The starting design is a 93-residue minibinder against the nickel-type superoxide dismutase maturation protease of Streptomyces.

Target: MGWRVPFVVVEVYGPSMVPTLYEGDRLFVRYGAAVRPGDVVLLRHPFQQDLVVVKRAVERRRGGWWVLGDNGFNRTGDSEDFGSVPEELVLAVARLRYRPRRPDQRSLRARLSWAVSAVRPLLPDPAASSRLRAL

Starting binder: ESLEERVRRRVAERLRRNPPQEVSFDDVLRFDDDDDDEDSPAAAALRAARGRPPPSVQPLPPADGSGAPRYSFRPNEEDMYEHYRWQVLQELQ

A model of the two together, with the target as the first chain:
Amino acid sequence: MGWRVPFVVVEVYGPSMVPTLYEGDRLFVRYGAAVRPGDVVLLRHPFQQDLVVVKRAVERRRGGWWVLGDNGFNRTGDSEDFGSVPEELVLAVARLRYRPRRPDQRSLRARLSWAVSAVRPLLPDPAASSRLRAL
Amino acid sequence: ESLEERVRRRVAERLRRNPPQEVSFDDVLRFDDDDDDEDSPAAAALRAARGRPPPSVQPLPPADGSGAPRYSFRPNEEDMYEHYRWQVLQELQ
């Protein structure tokens, strides 16, 4: 009973984590893990806490995290809108991304390309704070 | 001026700058609702973490015609106030 690994699978919709995550990607997330600078995390939206979103926790702040989307062209719904997020609202760390093969990709070349890239670890990006800030 | 009054004043200022208004967004997470939801304590814990009633989230037409779902929500005013209150308290300490 307590032997199961605490992972959950979620599906990504929306563009805010492009190019790290694309719509349709599935994330294997681990709740209860310590958050490190640059981790991809799931959090409750501070203004509607029933809504869970995915962002990058780029910087530790007092009692919480500054979170940003990876997409520099459309950065909404992150700390630039709502500021620091209390650590209580950060639920899980995303560890793996699985990108399902599209059903119209049937050639051998497409299957081999998919097999090479389908699963990727989501590594912390400790330089994300300087890279993603508008400063 | 008491601490509570300073906090209230600063929270009111933030609410004037960013009033609670309908927000559209493209970033929606869906948990797999297939046949694996009894298999994992982690899945149960994350579902329990969102055990509040579903938000008042409205579907919108896809922005680019791709068929990808979009949503909007009206911010929960209590959540928004408490979030700003928490932020102000961090700043005053």

The binder's first strand pairs with the target strand running from Val9 to Tyr13. Binder Leu29 sits in a hydrophobic patch of target Val12, Leu42 and Val52 to Val54, while binder Asp27 meets target Ser16 and Lys55. The second helix rests against target Tyr31, and the third gathers around target Phe47.

Every structure and change in binding here is computed, not measured. Each design is compared with the incumbent, the best so far.

## Positions 24 and 32

Would S24D/D32L be expected to raise or lower binding relative to the start? Raise it, most likely, and both swaps are carried forward.

Binder Leu32 gives up the aspartate's salt bridge to target Arg26, keeps the backbone hydrogen bond to target Val9, and lies against both residues. Nonpolar contact may be worth more here than a charge pair, though the credit cannot be separated from Asp24, a loop residue with no steady contact.

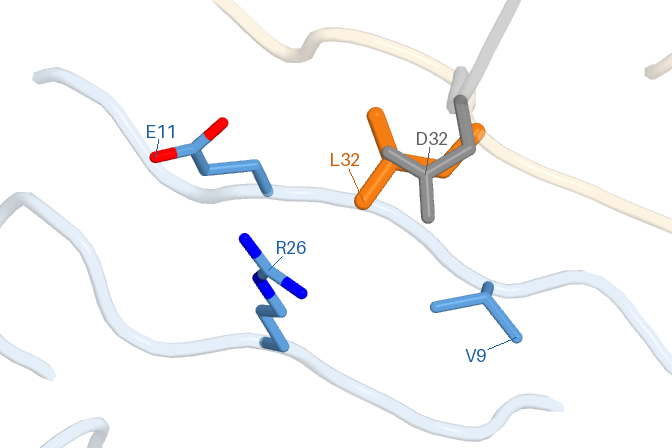
D32L beside target Val9, Glu11 and Arg26, with the old side chain gray, the new one orange and the target's residues blue. Dashes in these pictures mark polar contacts in a single prediction; the discussion ignores those that don't recur across predictions.

## Positions 25 and 56

Would F25I/S56H bind less well than the incumbent? Yes, far less well, by prediction.

Binder Phe25 covers target Leu51 and Val53, and loop residue Ser56 hydrogen-bonds to target Gln48 and Asp50. The variant has no reliable placement, so lost aromatic surface and a crowded loop are only possible explanations.

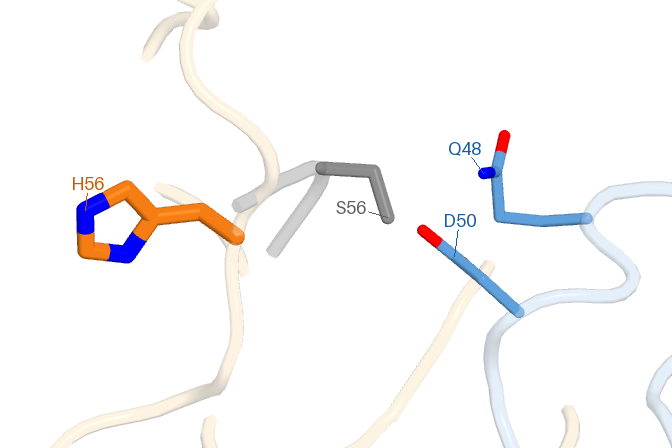
S56H laid onto the earlier pose, near target Gln48 and Asp50.

## Positions 27 and 74

Is D27V/R74K a stronger binder? No, it is predicted to be weaker.

Binder Val27 makes a backbone bond to target Tyr13, but cannot supply the aspartate's bonds to target Ser16 and Lys55. That loss plausibly hurts in this arrangement, even though binder Asp26 picks up the salt bridge. Position 74 only grazes target Gln48 either way.

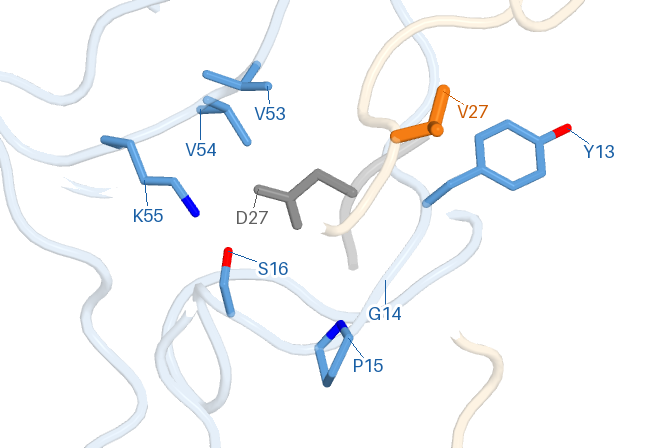
D27V with target Tyr13, Ser16 and Lys55.

## Positions 29 and 80

Is L29T/M80F a neutral change? No, it is computed to be strongly detrimental.

The pose moves, and binder Thr29 hydrogen-bonds to the backbone of target Val52 but loses the leucine's reach to target Val12 and Leu42. In the third helix, Phe80 lacks the methionine's contact with target Phe47. Either loss of hydrophobic contact could be responsible.

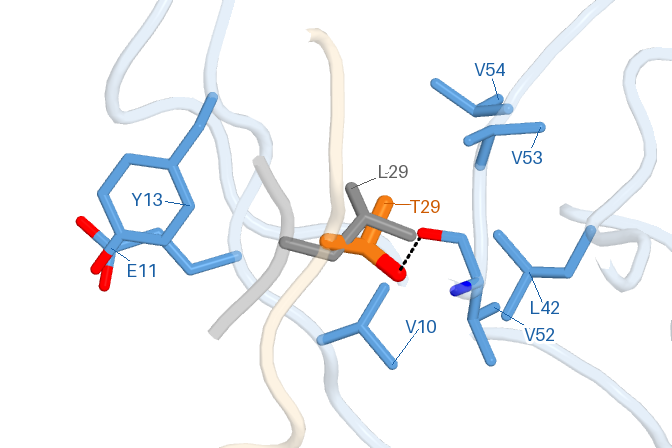
L29T among target Val10, Leu42, Val52, Val53 and Val54.

## Positions 26 and 38

Suppose we need a binder at least as good as the incumbent: does D26V/E38D clear that bar? Yes, it is predicted to match it, though a tie leaves the incumbent in place.

Binder Asp26 contacts target Pro15 and Asn74, whereas valine only brushes target Leu51. The shortened loop residue 38 leaves target Tyr31. New contacts, including binder Leu32 against target Glu11, may compensate.

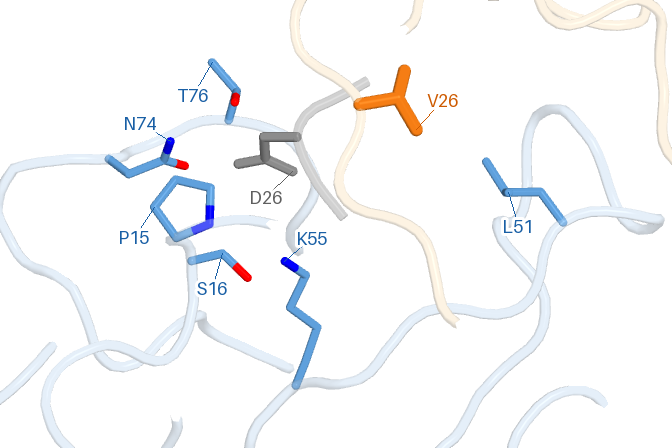
D26V near target Pro15, Leu51 and Asn74.

## Positions 30 and 79

Is R30K/D79T expected to increase affinity? No, a large decrease is expected.

The binder shifts, and strand residue 30 loses its backbone pairing with target Glu11. Helix residue 79 lets go of target Gln49 and scarcely reaches target Phe47. Lysine preserves the charge, but the contacts suggest a loosened strand; this design alone cannot say which swap causes it.

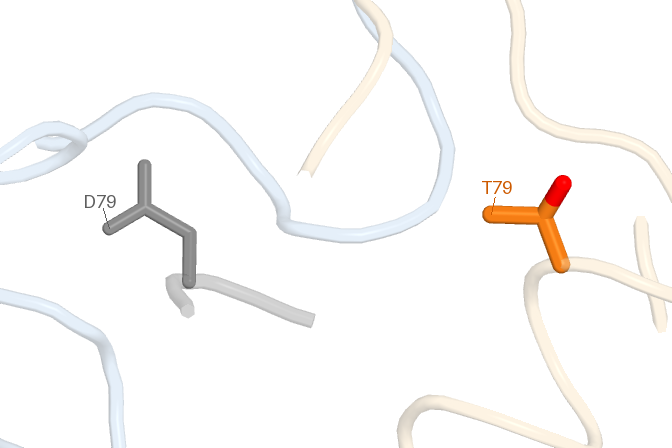
D79T with the old binder laid onto the new pose and no target residue close enough to draw.

## Positions 34 and 76

Should D34Q/N76Y raise or lower binding? Lower it, and sharply, the prediction says.

Binder Asp34 lies against target Val8, and Asn76, just before the third helix, makes backbone hydrogen bonds to target Phe47 and Gln48. A bulky tyrosine might disturb that close approach, but no trustworthy pose is available to check.

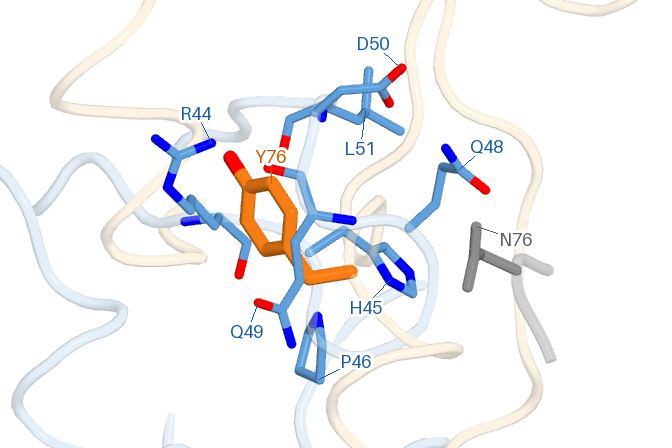
N76Y laid onto the earlier pose, near target His45, Gln48 and Gln49.

## Positions 54 and 56

Would P54N/S56T bind less well than the incumbent? Yes, its modelled binding is much poorer.

Binder Pro54 rests on target Asp50 and Leu51, while Ser56 bonds to target Gln48 and Asp50. Neither replacement holds a steady contact, and the binder moves. The loop may depend on proline's rigidity, serine's small size, or both.

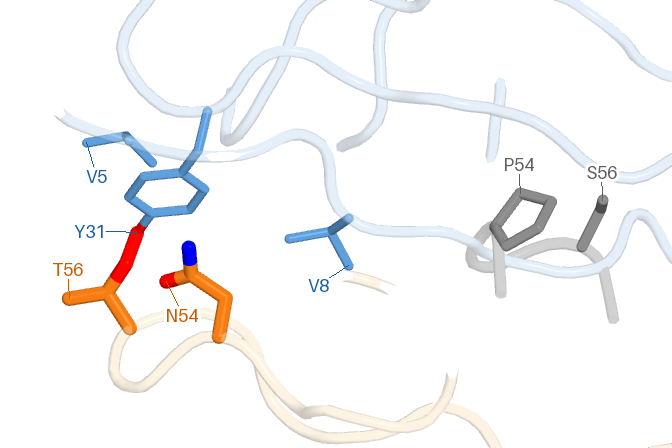
P54N/S56T with the old binder laid onto the new pose, showing target Val5, Val8 and Tyr31.

## Positions 37 and 38

Does D37H/E38K make a stronger binder? No, a far weaker one is predicted.

In this acidic binder loop, Asp37 forms a salt bridge with target Arg4, and Glu38 leans on target Tyr31. Making the loop more positive near an arginine is plausibly unfavorable, although the variant cannot be placed with confidence.

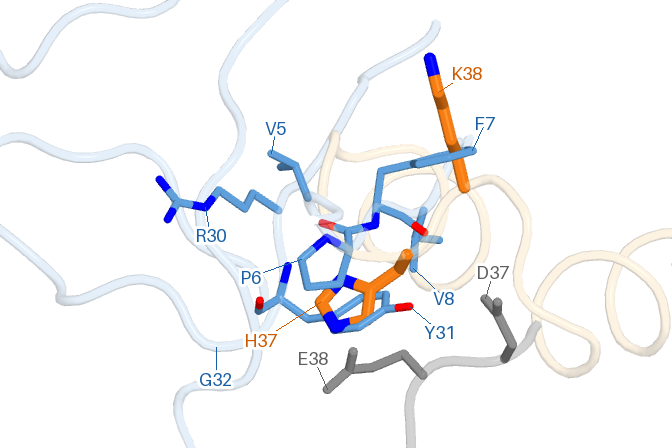
D37H/E38K laid onto the earlier pose, near target Val5, Arg30 and Tyr31.

## Positions 38 and 73

Is E38R/F73P neutral as far as binding goes? No, it is predicted to be very harmful.

Binder Phe73, in the third strand, spans target His45, Gln48 and Leu51; proline retains only Leu51. Binder Arg38 loses target Tyr31, and the pose changes. Proline suits strands poorly and lacks the aromatic surface, but the charge reversal may also contribute.

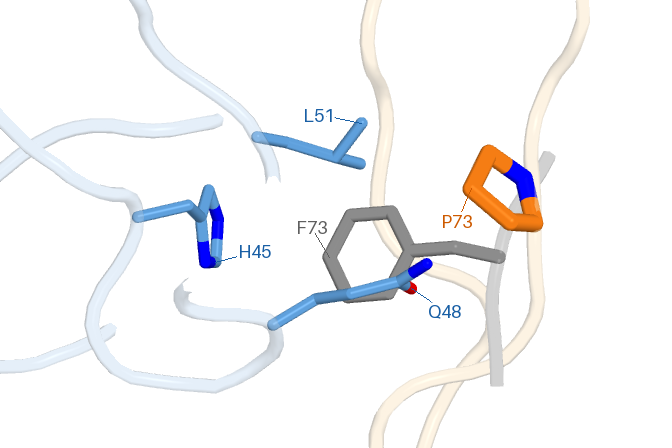
F73P with target His45, Gln48 and Leu51.

## Positions 75 and 90

Does P75F/Q90E at least equal the incumbent? No, its computed binding falls far short.

Binder Pro75 only skims target Phe47 and Gln48, and Gln90 bonds to target Arg62 through its own backbone. These contacts do not explain the drop, and the variant's placement is uncertain. The proline may help shape its loop.

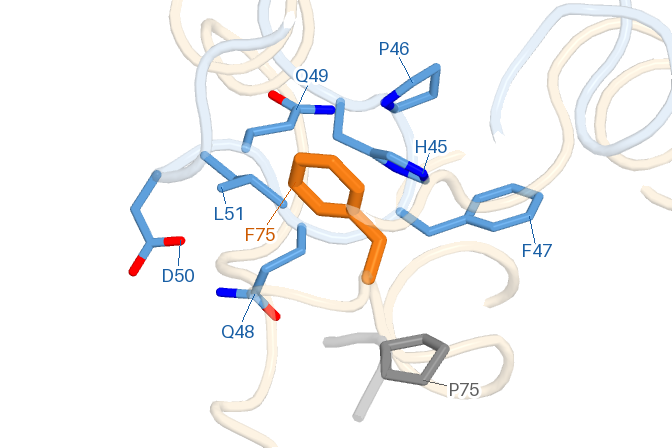
P75F laid onto the earlier pose, near target Phe47 and Gln48.

## Positions 26 and 27

Is D26V/D27V expected to increase affinity? Yes, an increase is expected, and this becomes the incumbent.

The first strand slides by three residues. Binder Val26 enters the hydrophobic patch of target Val10, Val12, Leu42, Val52 and Val54, while binder Val27 pairs with the backbone of target Glu11 and lies against target Tyr13. Binder Asp24, introduced earlier, takes over the hydrogen bond to target Ser16.

Neither valine brings an improvement in its earlier pairing. Together they appear to favor a new strand register, which suits valine's nonpolar surface and preference for strands.

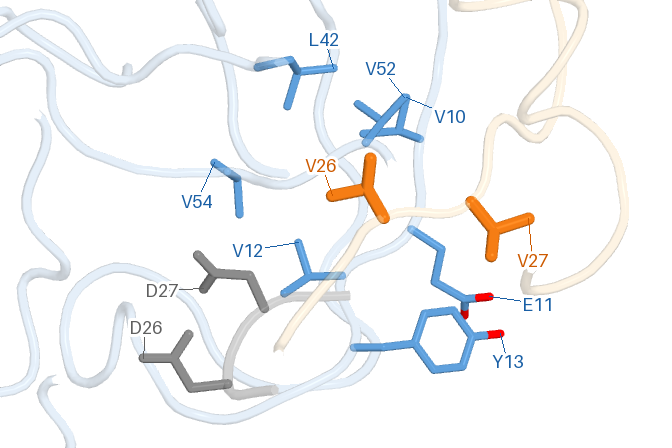
D26V/D27V with the old binder laid onto the new pose, showing target Val10 to Tyr13, Leu42, Val52 and Val54.

## Positions 26 and 40

Relative to this incumbent, would V26D/S40D be expected to raise or lower binding? Lower it, most likely.

Binder Asp26 leaves the hydrophobic patch for target Ser16 and Lys55, and binder Leu29 returns to target Leu42 and Val52. The strand apparently slides back rather than bury a charge. Loop residue Asp40 settles against target Tyr31, without making up the difference.

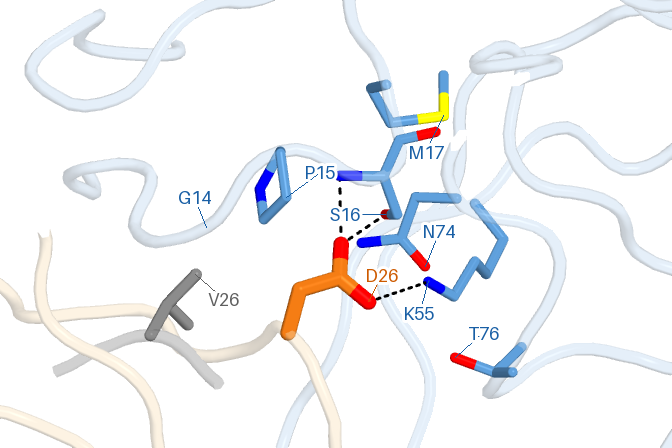
V26D with the old binder laid onto the new pose, showing target Pro15, Ser16 and Lys55.

## Positions 27 and 45

Would V27I/A45Q bind less well? No, about as well, by prediction, and the incumbent stays.

Binder Ile27 keeps valine's contacts with target Glu11 and Tyr13, as befits a similar branched side chain. In the second helix, Gln45 trades target Leu91 for a hydrogen bond to target Arg44, with no apparent net gain.

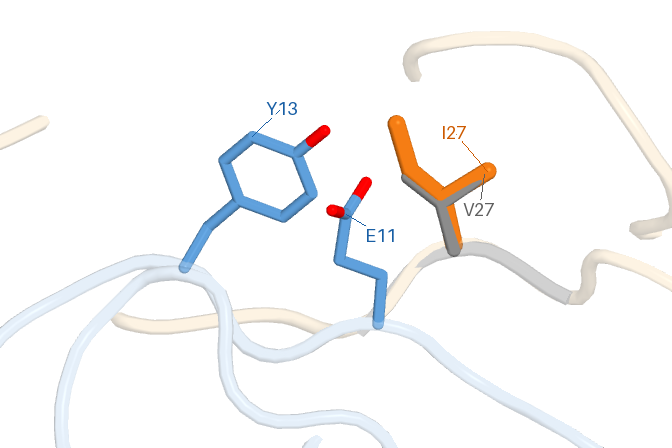
V27I beside target Glu11 and Tyr13.

## Positions 20 and 33

Is P20A/D33G a stronger binder? Yes, it is modelled as stronger, and both swaps are kept.

The local contacts explain little: binder position 20 has no steady partner, and Gly33 only brushes target Val5 and Phe7. Elsewhere, binder Arg14 gains a salt bridge to target Asp81. More flexible loops might let the binder settle differently, but neither swap is tested alone.

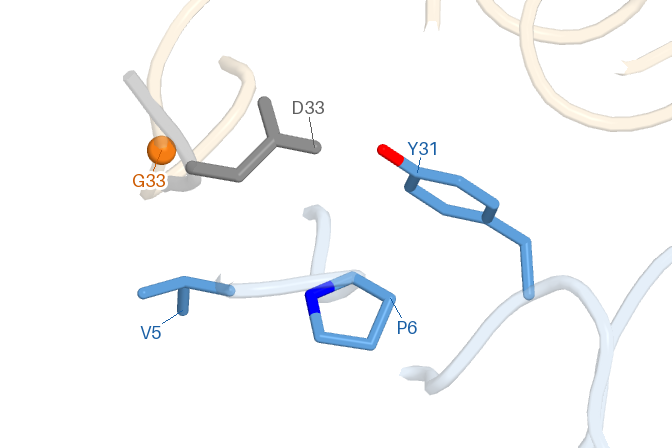
D33G near target Val5, Pro6 and Tyr31.

## Positions 36 and 46

Is D36N/L46Y a neutral change? No, the predicted loss is large.

Binder Asp36 has no steady contact, whereas Leu46, in the second helix, nestles against target Tyr31 and Leu91. Tyrosine may be too large or polar there, a tentative reading since no dependable pose emerges.

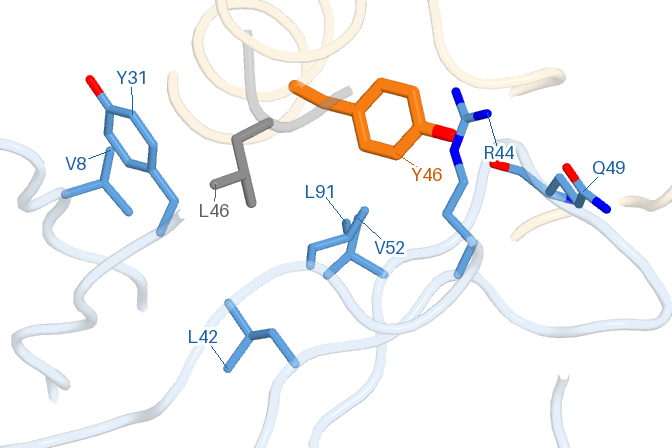
L46Y laid onto the earlier pose, near target Tyr31, Leu42 and Leu91.

## Positions 23 and 77

If the incumbent sets the bar, does V23T/E77P reach it? Yes, it is predicted to match it, and the swaps are not kept.

Binder Thr23 makes firmer contact with target Leu51, while helix position 77 still has no steady partner. The salt bridge from binder Arg14 to target Asp81 disappears, suggesting that it is dispensable or that the gains offset it.

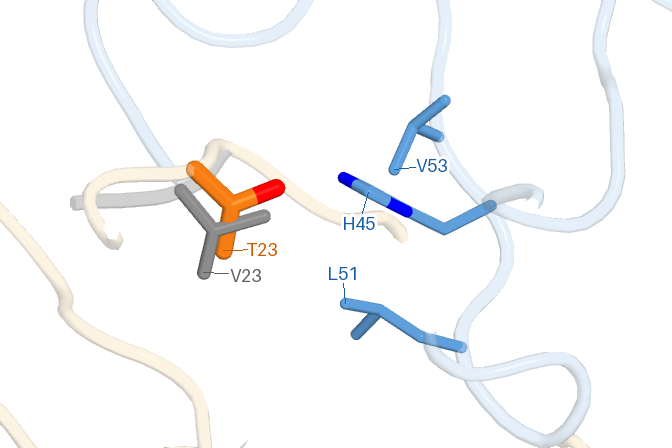
V23T with target His45, Leu51 and Val53.

## Positions 22 and 79

Is E22Q/D79T expected to increase affinity? No, little change is expected, so the incumbent remains.

Binder residue 22 stays at the fringe, near target Asn74 and Thr76. Binder Thr79 still touches target Phe47 and Gln49, though without the aspartate's hydrogen bond. This tolerance casts suspicion on R30K in the earlier R30K/D79T design, although the strand register has since changed.

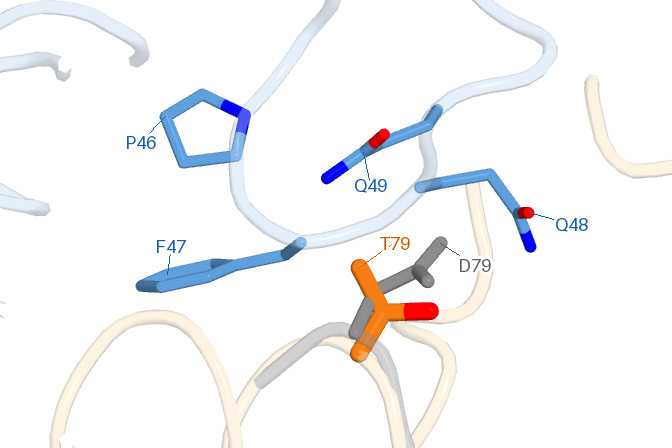
D79T beside target Pro46, Phe47, Gln48 and Gln49.

## What the target wants

The best design carries S24D/D32L, D26V/D27V and P20A/D33G. It is predicted to bind far better than the start, with a confidently modelled interface.

Final binder: ESLEERVRRRVAERLRRNPAQEVDFVVVLRFLGDDDDEDSPAAAALRAARGRPPPSVQPLPPADGSGAPRYSFRPNEEDMYEHYRWQVLQELQ

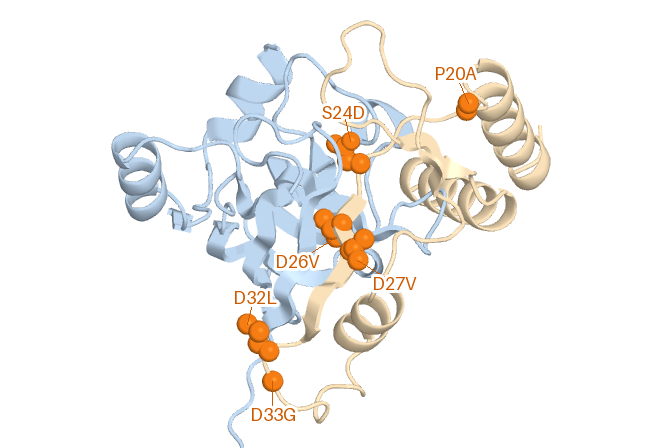
The final complex, with the target pale blue, the binder pale orange and side chains that differ from the start as orange spheres.

The predictions favor a largely nonpolar binder strand paired along target Phe7 to Tyr13. They favor valine at binder position 26 in the hydrophobic patch, valine or isoleucine at 27 against target Tyr13, and leucine at 32, now against target Phe7, Val9 and Phe28. An aspartate, here binder Asp24, suits target Ser16 and Lys55. Which position fills each role depends on the register.

Around that strand, the predictions favor keeping binder Asp37 by target Arg4, Leu46 against target Tyr31 and Leu91, and Pro54, Ser56 and aromatic Phe73 along target Gln48 to Leu51. Binder Asn76, Met80, His83 and Tyr84 surround target Phe47. They argue against a charge facing the hydrophobic patch, positive residues in the acidic loop, proline in the third strand and bulky rings at snug contacts, with the caution that each of these lessons comes from paired swaps.